Q: The target is a SpoVT-AbrB domain-containing protein from Halobacteria, possibly just one domain: MASHGMDRRTISRRGQLTVPESLESDSIVTVDEPAVWGTHEDGTVAVLSRTRDVIDTHPELTVAGTSVPDATGTVAVPVPVFETVAGIEPRATVVFVSTQALRARGAVAVVSEQQFAGESKPVTSLARLEQVDGS

The starting nanobody, numbered sequentially along its chain, is: DVQLVESGGGVVQPGGSLRLSCVASGYISGFLLIGWYRQAPGKEREKVAHIGIFGGTYYADSAKGRFTISRDESKNTVYLQMNSLRPEDTAAYYCRALDLDSFGIYWGQGTLVTVSS

A model of the two together, with the target as the first chain:
């Protein structure tokens, strides 16, 4: 089985996320152009896509908002993603999950590292509520 | 289409063990998540455990320390080893998969587990 692409990124305390360079190379995001976020009804998966069409054609997905990447590839994660997707919140690490089929549609799945890749650290939401930033 | 077939349910006494199996018609490495839910009579269906595409596992509080989820890709099968069973574990147990490419949710038919003295 061919390995899936796996890139990890940490959401800043202000809710910003720098996407992997491959998302620009694969035209999933484009600087200064909107990218669309969706959330899966399962409550554990977000989708980031070039267009709304990917989300609109999948009844399991709901549009959660848009982000416009800056020159460094940094996007603001829409609030509905934080409210809906388990383990995705400021200071959490997310994993970008890619396959050839998803790339062909201009999309990537975004999931919590804690939920999908194994994690020994405390639940991030509890830590977020009680910890001092900048540790 | 994805088909999931559960087996291994049965009637056991408290403290007993059962091993549930879920055989998939597609590759289990193509699922973002695959795992187990259960529904007791008169209750809502609840997640018990899952294993993610990269091997991370999750357990509900009611399952931690007693249940172990694992997979065998060569047999295209996910297992739930249930130890130290209690009457409150009595439920229909369902295999559930979230497919990566289609985003579809697929359910098995369920297998009954009864824990009674």
């Amino acid at each position: 089985m061919a390995s899936h692409g796996m890139d990890r990124r940490t959401i800043s305390r202000r809710g910003q996320l720098t996407v992997p360079e491959s998302l620009e190379s694969d035209s999933i995001v484009t600087v200064d152009e909107p990218a669309v976020w969706g959330t899966h009804e399962d409550g554990t998966v977000a989708v980031l896509s070039r267009t709304r069409d990917v989300i609109d054609t999948h009844p399991e997905l709901t549009v959660a908002g848009t982000s416009v990447p800056d020159a460094t590839g940094t996007v603001a994660v829409p609030v509905p993603v934080f409210e809906t997707v388990a383990g995705i919140e400021p200071r959490a690490t997310v994993v970008f999950v890619s396959t050839q089929a998803l790339r062909a549609r201009g999309a990537v799945a975004v999931v919590s590292e804690q939920q999908f890749a194994g994690e020994s650290k405390p639940v991030t939401s509890l830590a977020r509520l009680e910890q001092v930033d900048g540790s | 289409d994805v088909q999931l077939v559960e087996s291994g349910g049965g009637v056991v006494q408290p403290g007993g063990s059962l091993r549930l199996s879920c055989v998939a018609s597609g590759y289990i490495s193509g699922f973002l998540l695959i795992g187990w839910y259960r529904q007791a009579p008169g209750k809502e269906r609840e997640k018990v455990a899952h294993i993610g595409i990269f091997g991370g596992t999750y357990y509900a509080d009611s399952a931690k320390g007693r249940f172990t989820i694992s997979r065998d890709e060569s047999k295209n099968t996910v297992y739930l080893q249930m130890n130290s069973l209690r009457p409150e574990d009595t439920a229909a147990y369902y295999c559930r998969a979230l497919d990566l490419d289609s985003f579809g949710i697929y359910w098995g038919q369920g297998t009954l587990v009864t824990v009674s003295s």

A: Every structure and binding effect here comes from computation rather than measurement.

Q: In the binder's CDR2, I53 grazes target F116, while F54 rests against target M6, V95 and V97. Hypothetically, would I53→L/F54→Y make binding worse or better?

A: Neither, by prediction. The pose shifts, with L53 brushing target V97 and Y54 meeting target M6 and A117, perhaps an even trade. The starting design remains the incumbent.

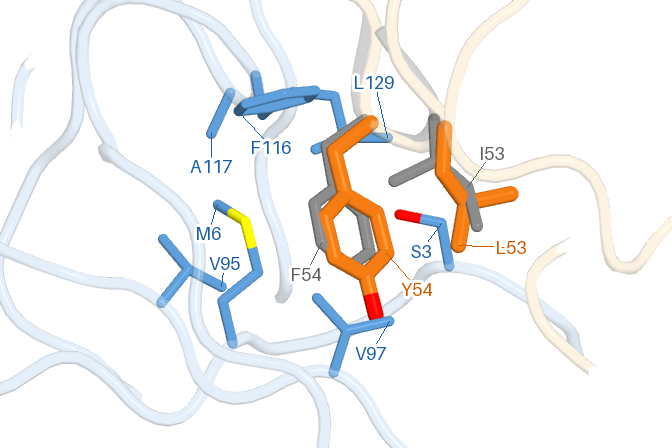
Binder I53→L/F54→Y near target M6, V95, V97 and F116, with old side chains gray, new ones orange and target residues blue. In every panel, a dashed line is a polar contact in that particular model; the description keeps to bonds found in a majority of the models.

Q: CDR3's F103 nestles among target H40, V47, H58, L61 and L102, its backbone hydrogen-bonding to H40. Good or bad for binding: F103→L?

A: Bad, the prediction says. In a shifted pose, leucine keeps only target H58 and L102, and the backbone bond moves to H58. It probably underfills this largely hydrophobic pocket.

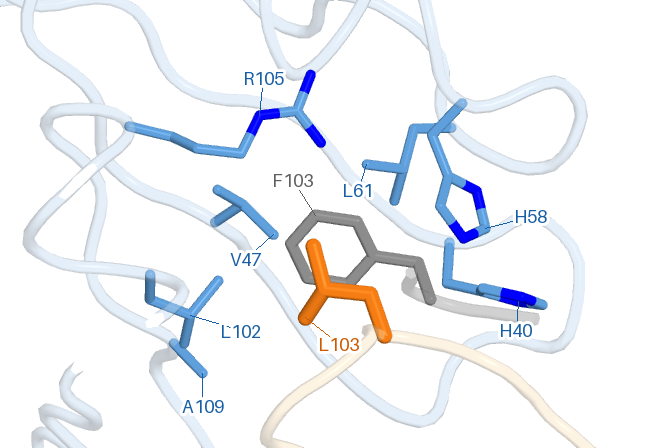
Binder F103→L among target H40, V47, H58, L61 and L102.

Q: CDR3's L98 lies against target H40 and D42. Which direction does affinity move with L98→E?

A: Downward, as modelled. The pose moves and glutamate hydrogen-bonds to target H40 and T44, but repulsion from nearby D42 likely outweighs that.

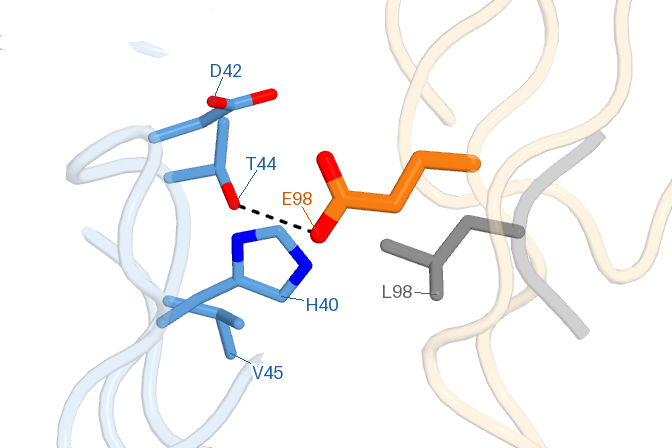
Binder L98→E beside target H40, D42 and T44.

Q: Back to binder F103, in its pocket by target V47, L61 and L102. Rate F103→Y as positive, negative or null for affinity.

A: Strongly negative, most likely. No reliable pose emerges for this mutant. The pocket may lack room or a hydrogen-bond partner for the added hydroxyl.

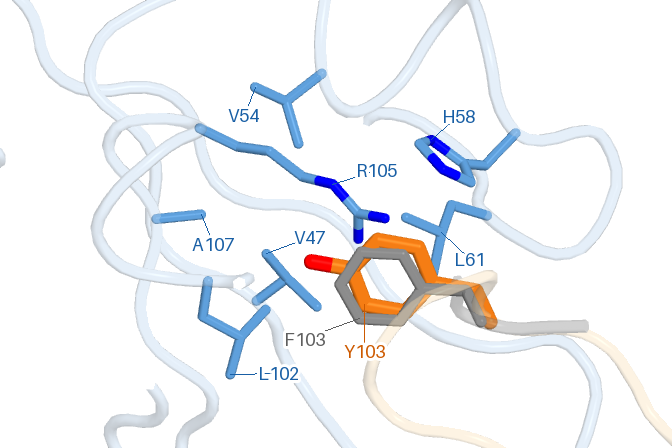
Binder F103→Y with target V47, H58, L61 and L102.

Q: CDR3's D101 hydrogen-bonds to target T99 and, through backbone, to target R105. Gain, loss or no change from D101→V?

A: A predicted loss. Valine only skims target H58, A101 and L102, and both bonds disappear, suggesting this spot needs a polar anchor.

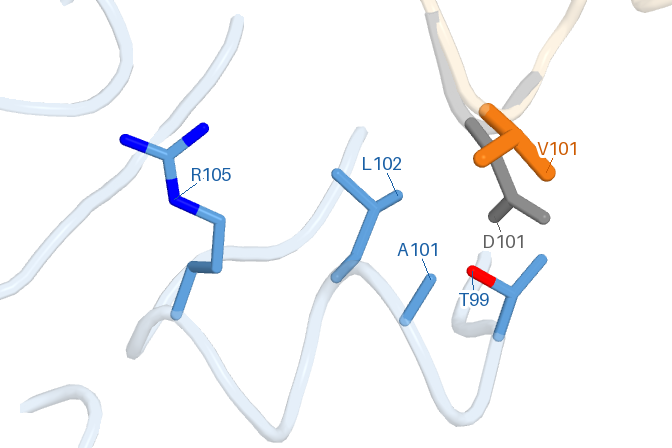
Binder D101→V near target T99, A101 and R105.

Q: Binder I53 makes only glancing contact with target F116. Would I53→L alone make binding worse or better?

A: Neither, as computed. Leucine brushes target V97 and F116, apparently too lightly to matter, so the incumbent stands.

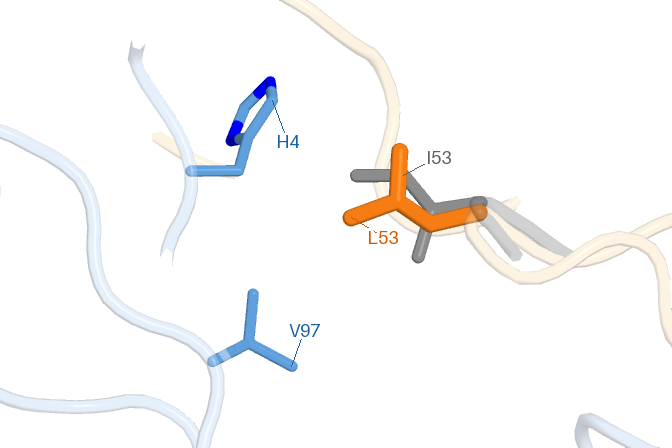
Binder I53→L near target H4 and V97.

Q: Binder L98 sits against target H40 and D42. Good or bad for binding: L98→F?

A: Neither, in the model. The ring adds target V45, but the pose shifts, parting binder L32 from V45 and binder L100 from target L102. These changes may cancel.

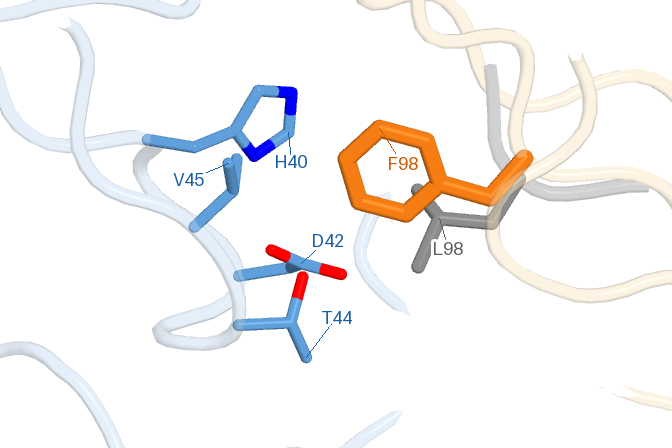
Binder L98→F near target H40, D42 and V45, with the old binder overlaid on the new pose.

Q: CDR3's S102 hardly reaches target H58 and E60. Which way does affinity move with S102→R?

A: It is expected to stay put. Arginine skims the same pair and forms no salt bridge with target E60, so its charge seems to go unused.

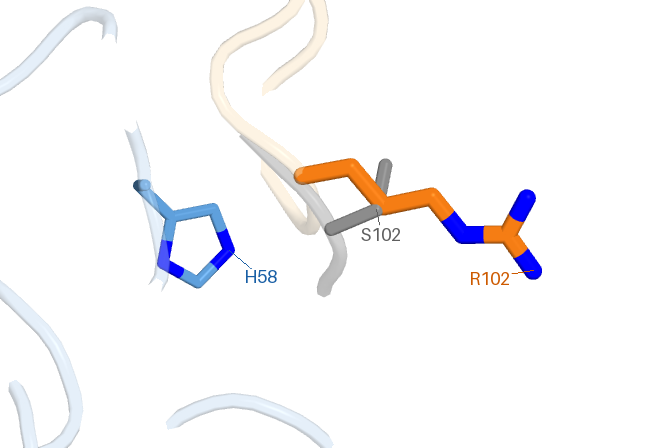
Binder S102→R beside target H58.

Q: CDR3's R96 forms a salt bridge with target D42. How does R96→W rate for affinity?

A: Negative, by prediction. Tryptophan leans on target D42 but cannot pair with its charge, probably a poor exchange on this acidic loop.

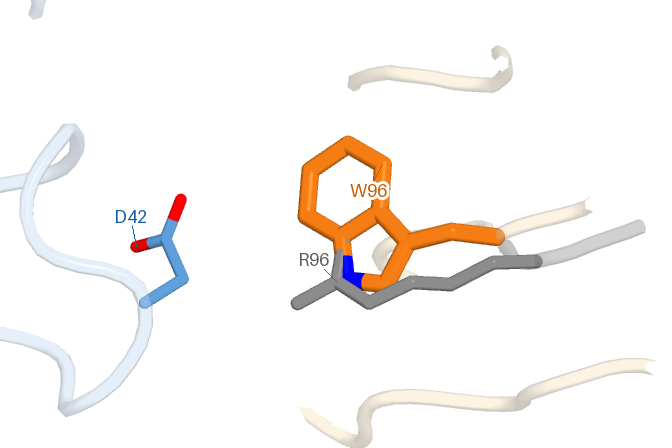
Binder R96→W beside target D42.

Q: CDR2's G56 shares a backbone hydrogen bond with target F116. Gain, loss or no change from G56→Y?

A: No change is predicted. The pose shifts and tyrosine meets target M6, F116 and A117, perhaps just offsetting the lost backbone bond.

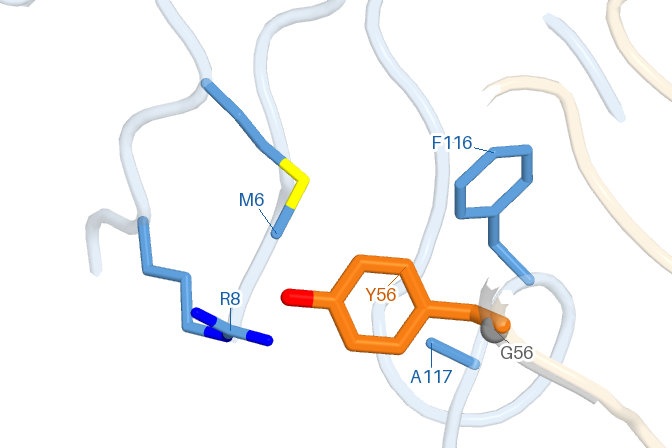
Binder G56→Y near target M6, F116 and A117, with the old binder overlaid on the new pose.

Q: Again take binder L98, against target H40 and D42. Hypothetically, would L98→I make binding worse or better?

A: Better, as modelled, and this mutant becomes the incumbent. Isoleucine keeps both partners, while binder I105 gains target E60 and binder F103 loses its packing against target H40. Branching near the backbone may settle the loop without glutamate's charge or phenylalanine's bulk.

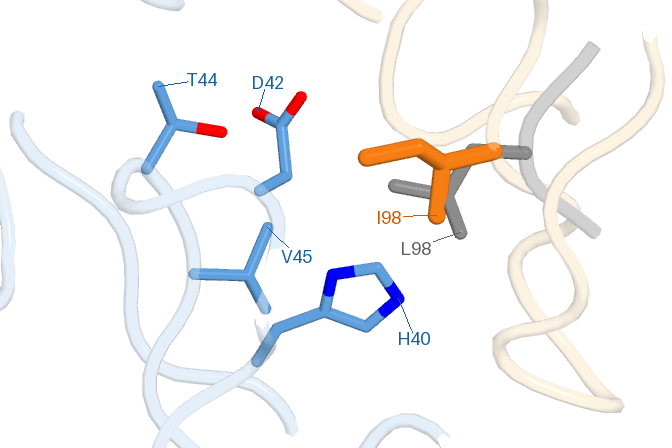
Binder L98→I beside target H40, D42 and V45.

Q: CDR2's G55 lightly touches target F116. Good or bad for binding: G55→H?

A: Neither, the prediction says, so glycine stays. H55 makes backbone hydrogen bonds with target F116 and S120 and rests on target K121. Why these bring no benefit is unclear.

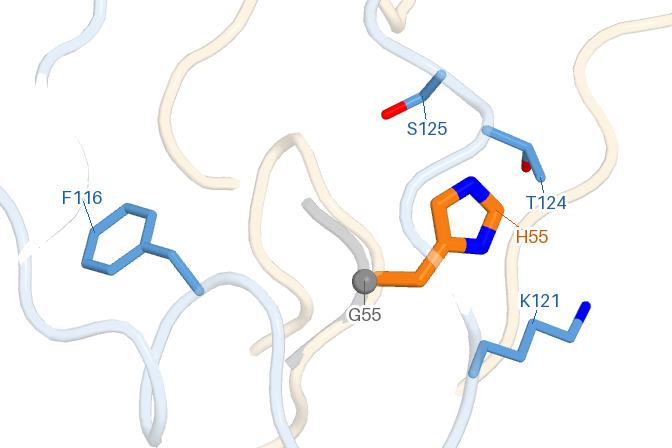
Binder G55→H near target F116 and K121, with the old binder overlaid on the new pose.

Q: CDR3's L100 presses against target V97, T99 and L102. Which direction does affinity move with L100→F?

A: Sharply downward, as computed. Phenylalanine has the same partners, so contacts alone don't explain it; the ring may crowd the site.

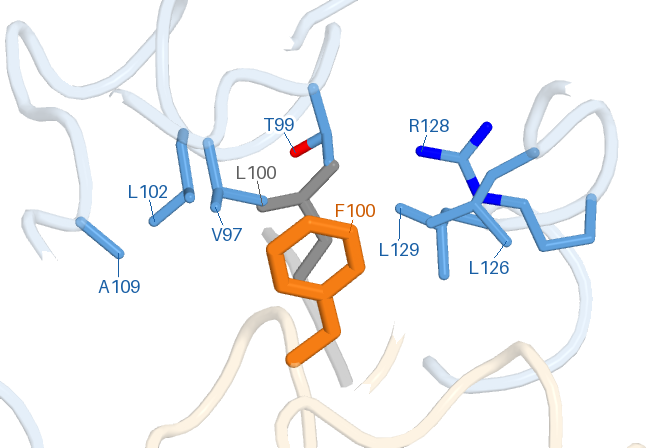
Binder L100→F against target V97, T99 and L102.

Q: In the incumbent, binder F54 touches target H4, M6, V95, V97, F116 and A117, with a backbone bond to F116. CDR3's I105 touches target H40, E41 and E60. Rate F54→Y/I105→T for affinity.

A: Positive, most likely, making this the incumbent. Y54 keeps the backbone bond and most of the packing, and T105 hydrogen-bonds to target E60. In the shifted pose, binder K47 bonds to target T44, while binder R96 leaves target D42. Threonine plausibly suits its acidic neighbour, but neither replacement can be credited alone.

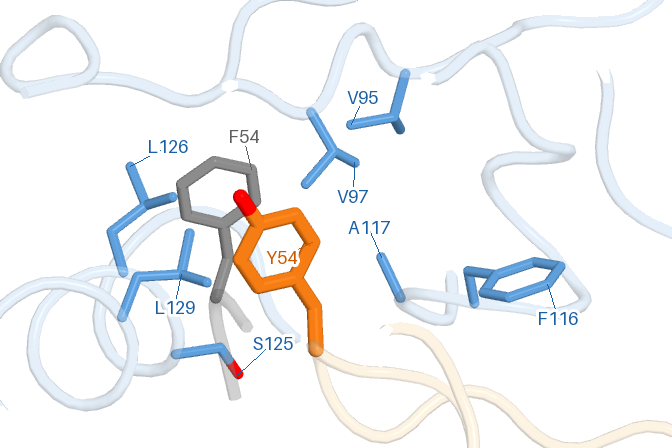
Binder F54→Y among target V95, V97, F116 and A117.

Q: CDR3's D99 has no lasting contact with the target. Gain, loss or no change from D99→T?

A: A modelled loss. Threonine makes no lasting contact either, so the interface offers no explanation. Aspartate might help shape the loop.

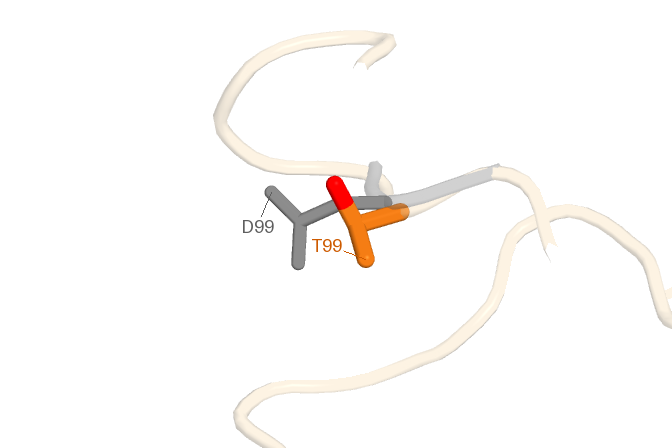
Binder D99→T, with no target residue close enough to draw.

Q: Binder R96 now forms a salt bridge with target E41, and binder L100 still meets target V97, T99 and L102. Would R96→E/L100→R make binding worse or better?

A: Much worse, by prediction, with no trustworthy pose. Glutamate would face an acidic loop, and arginine would bring bulk and charge to a mostly nonpolar patch. Either or both could be responsible.

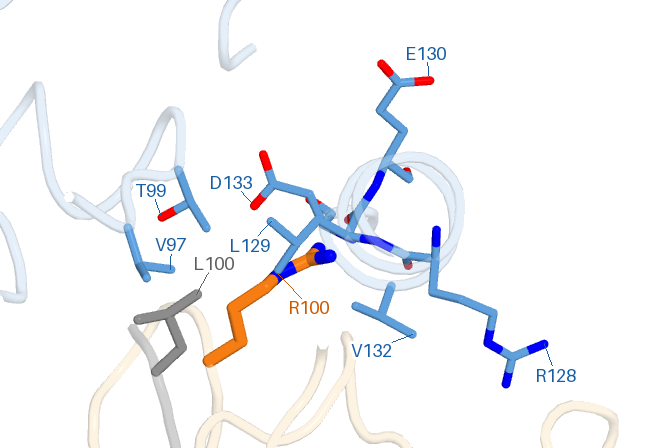
Binder L100→R near target V97, T99 and R128, with the mutant overlaid on the incumbent's pose.

Q: CDR2's G52 just brushes target Q115 and F116. Good or bad for binding: G52→S?

A: Very bad, in the model. Serine bonds to target F116's backbone, but binder Y54 and G55 lose their own backbone bonds there, and binder K47 loses its bond to target T44. Even a small side chain seems to disrupt this close fit.

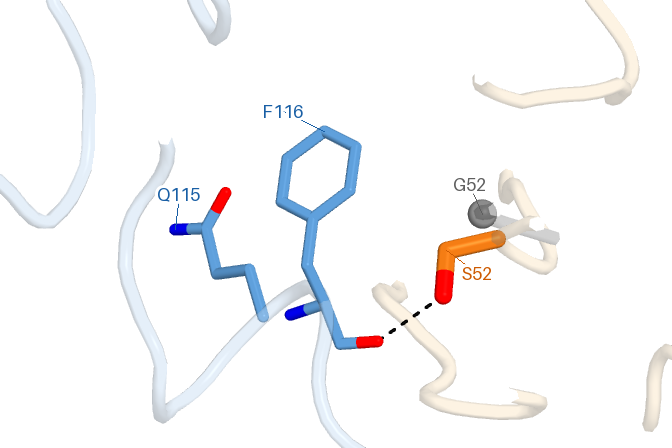
Binder G52→S beside target Q115 and F116.

Q: Once more, binder L100 lies against target V97, T99 and L102. Which way does affinity move with L100→A?

A: Upward, as predicted, so this becomes the incumbent. Alanine only grazes target T99 and L102. Binder I34 gains target L126, and binder F103 adds a backbone bond to target H58 while losing target L61. Less bulk may let the binder seat better, consistent with phenylalanine's poor showing here.

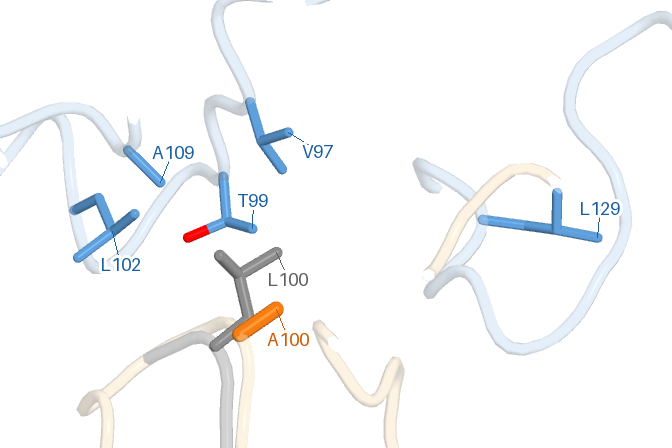
Binder L100→A near target V97, T99 and L102.

Q: Which design is best overall?

A: The one carrying F54→Y/L98→I/L100→A/I105→T, predicted to bind far better than the start, with a confidently modelled interface: DVQLVESGGGVVQPGGSLRLSCVASGYISGFLLIGWYRQAPGKEREKVAHIGIYGGTYYADSAKGRFTISRDESKNTVYLQMNSLRPEDTAAYYCRAIDADSFGTYWGQGTLVTVSS

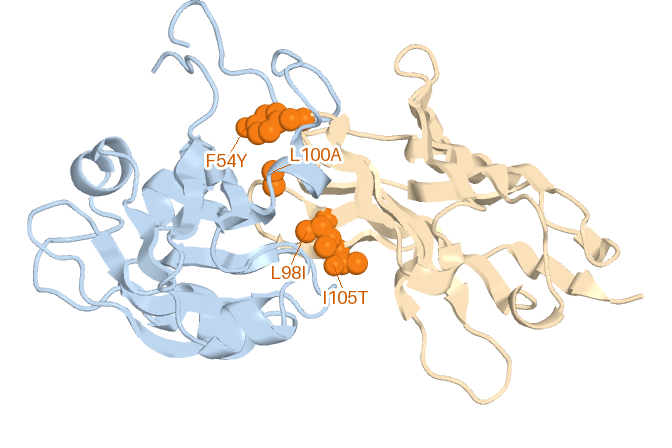
The final complex, with the target pale blue, the binder pale orange and side chains that differ from the start as orange spheres.

Q: What does this target want from a binder?

A: In CDR3, the predictions favor phenylalanine at 103 for the pocket by target V47, H58 and L102, aspartate at 101 for target T99, and small alanine at 100. Near the target's H40, E41 and D42, they favor isoleucine at binder 98 and positively charged arginine at 96. Threonine at binder 105 bonds to target E60, though it was tested only alongside Y54.

In CDR2, they favor glycine at 52, an aromatic at 54 against target M6 and V95, and backbone pairing with target Q115 and F116. CDR1's L32 and L33 also cover F116, but were never varied. Binder positions 53, 55, 56 and 102 tolerate the replacements tried, without predicted gain.

The predictions argue against negative charge near target D42 and, in the binder, against tryptophan at 96, added bulk at 52 or 100, leucine or tyrosine at 103, and giving up the aspartates at 99 and 101.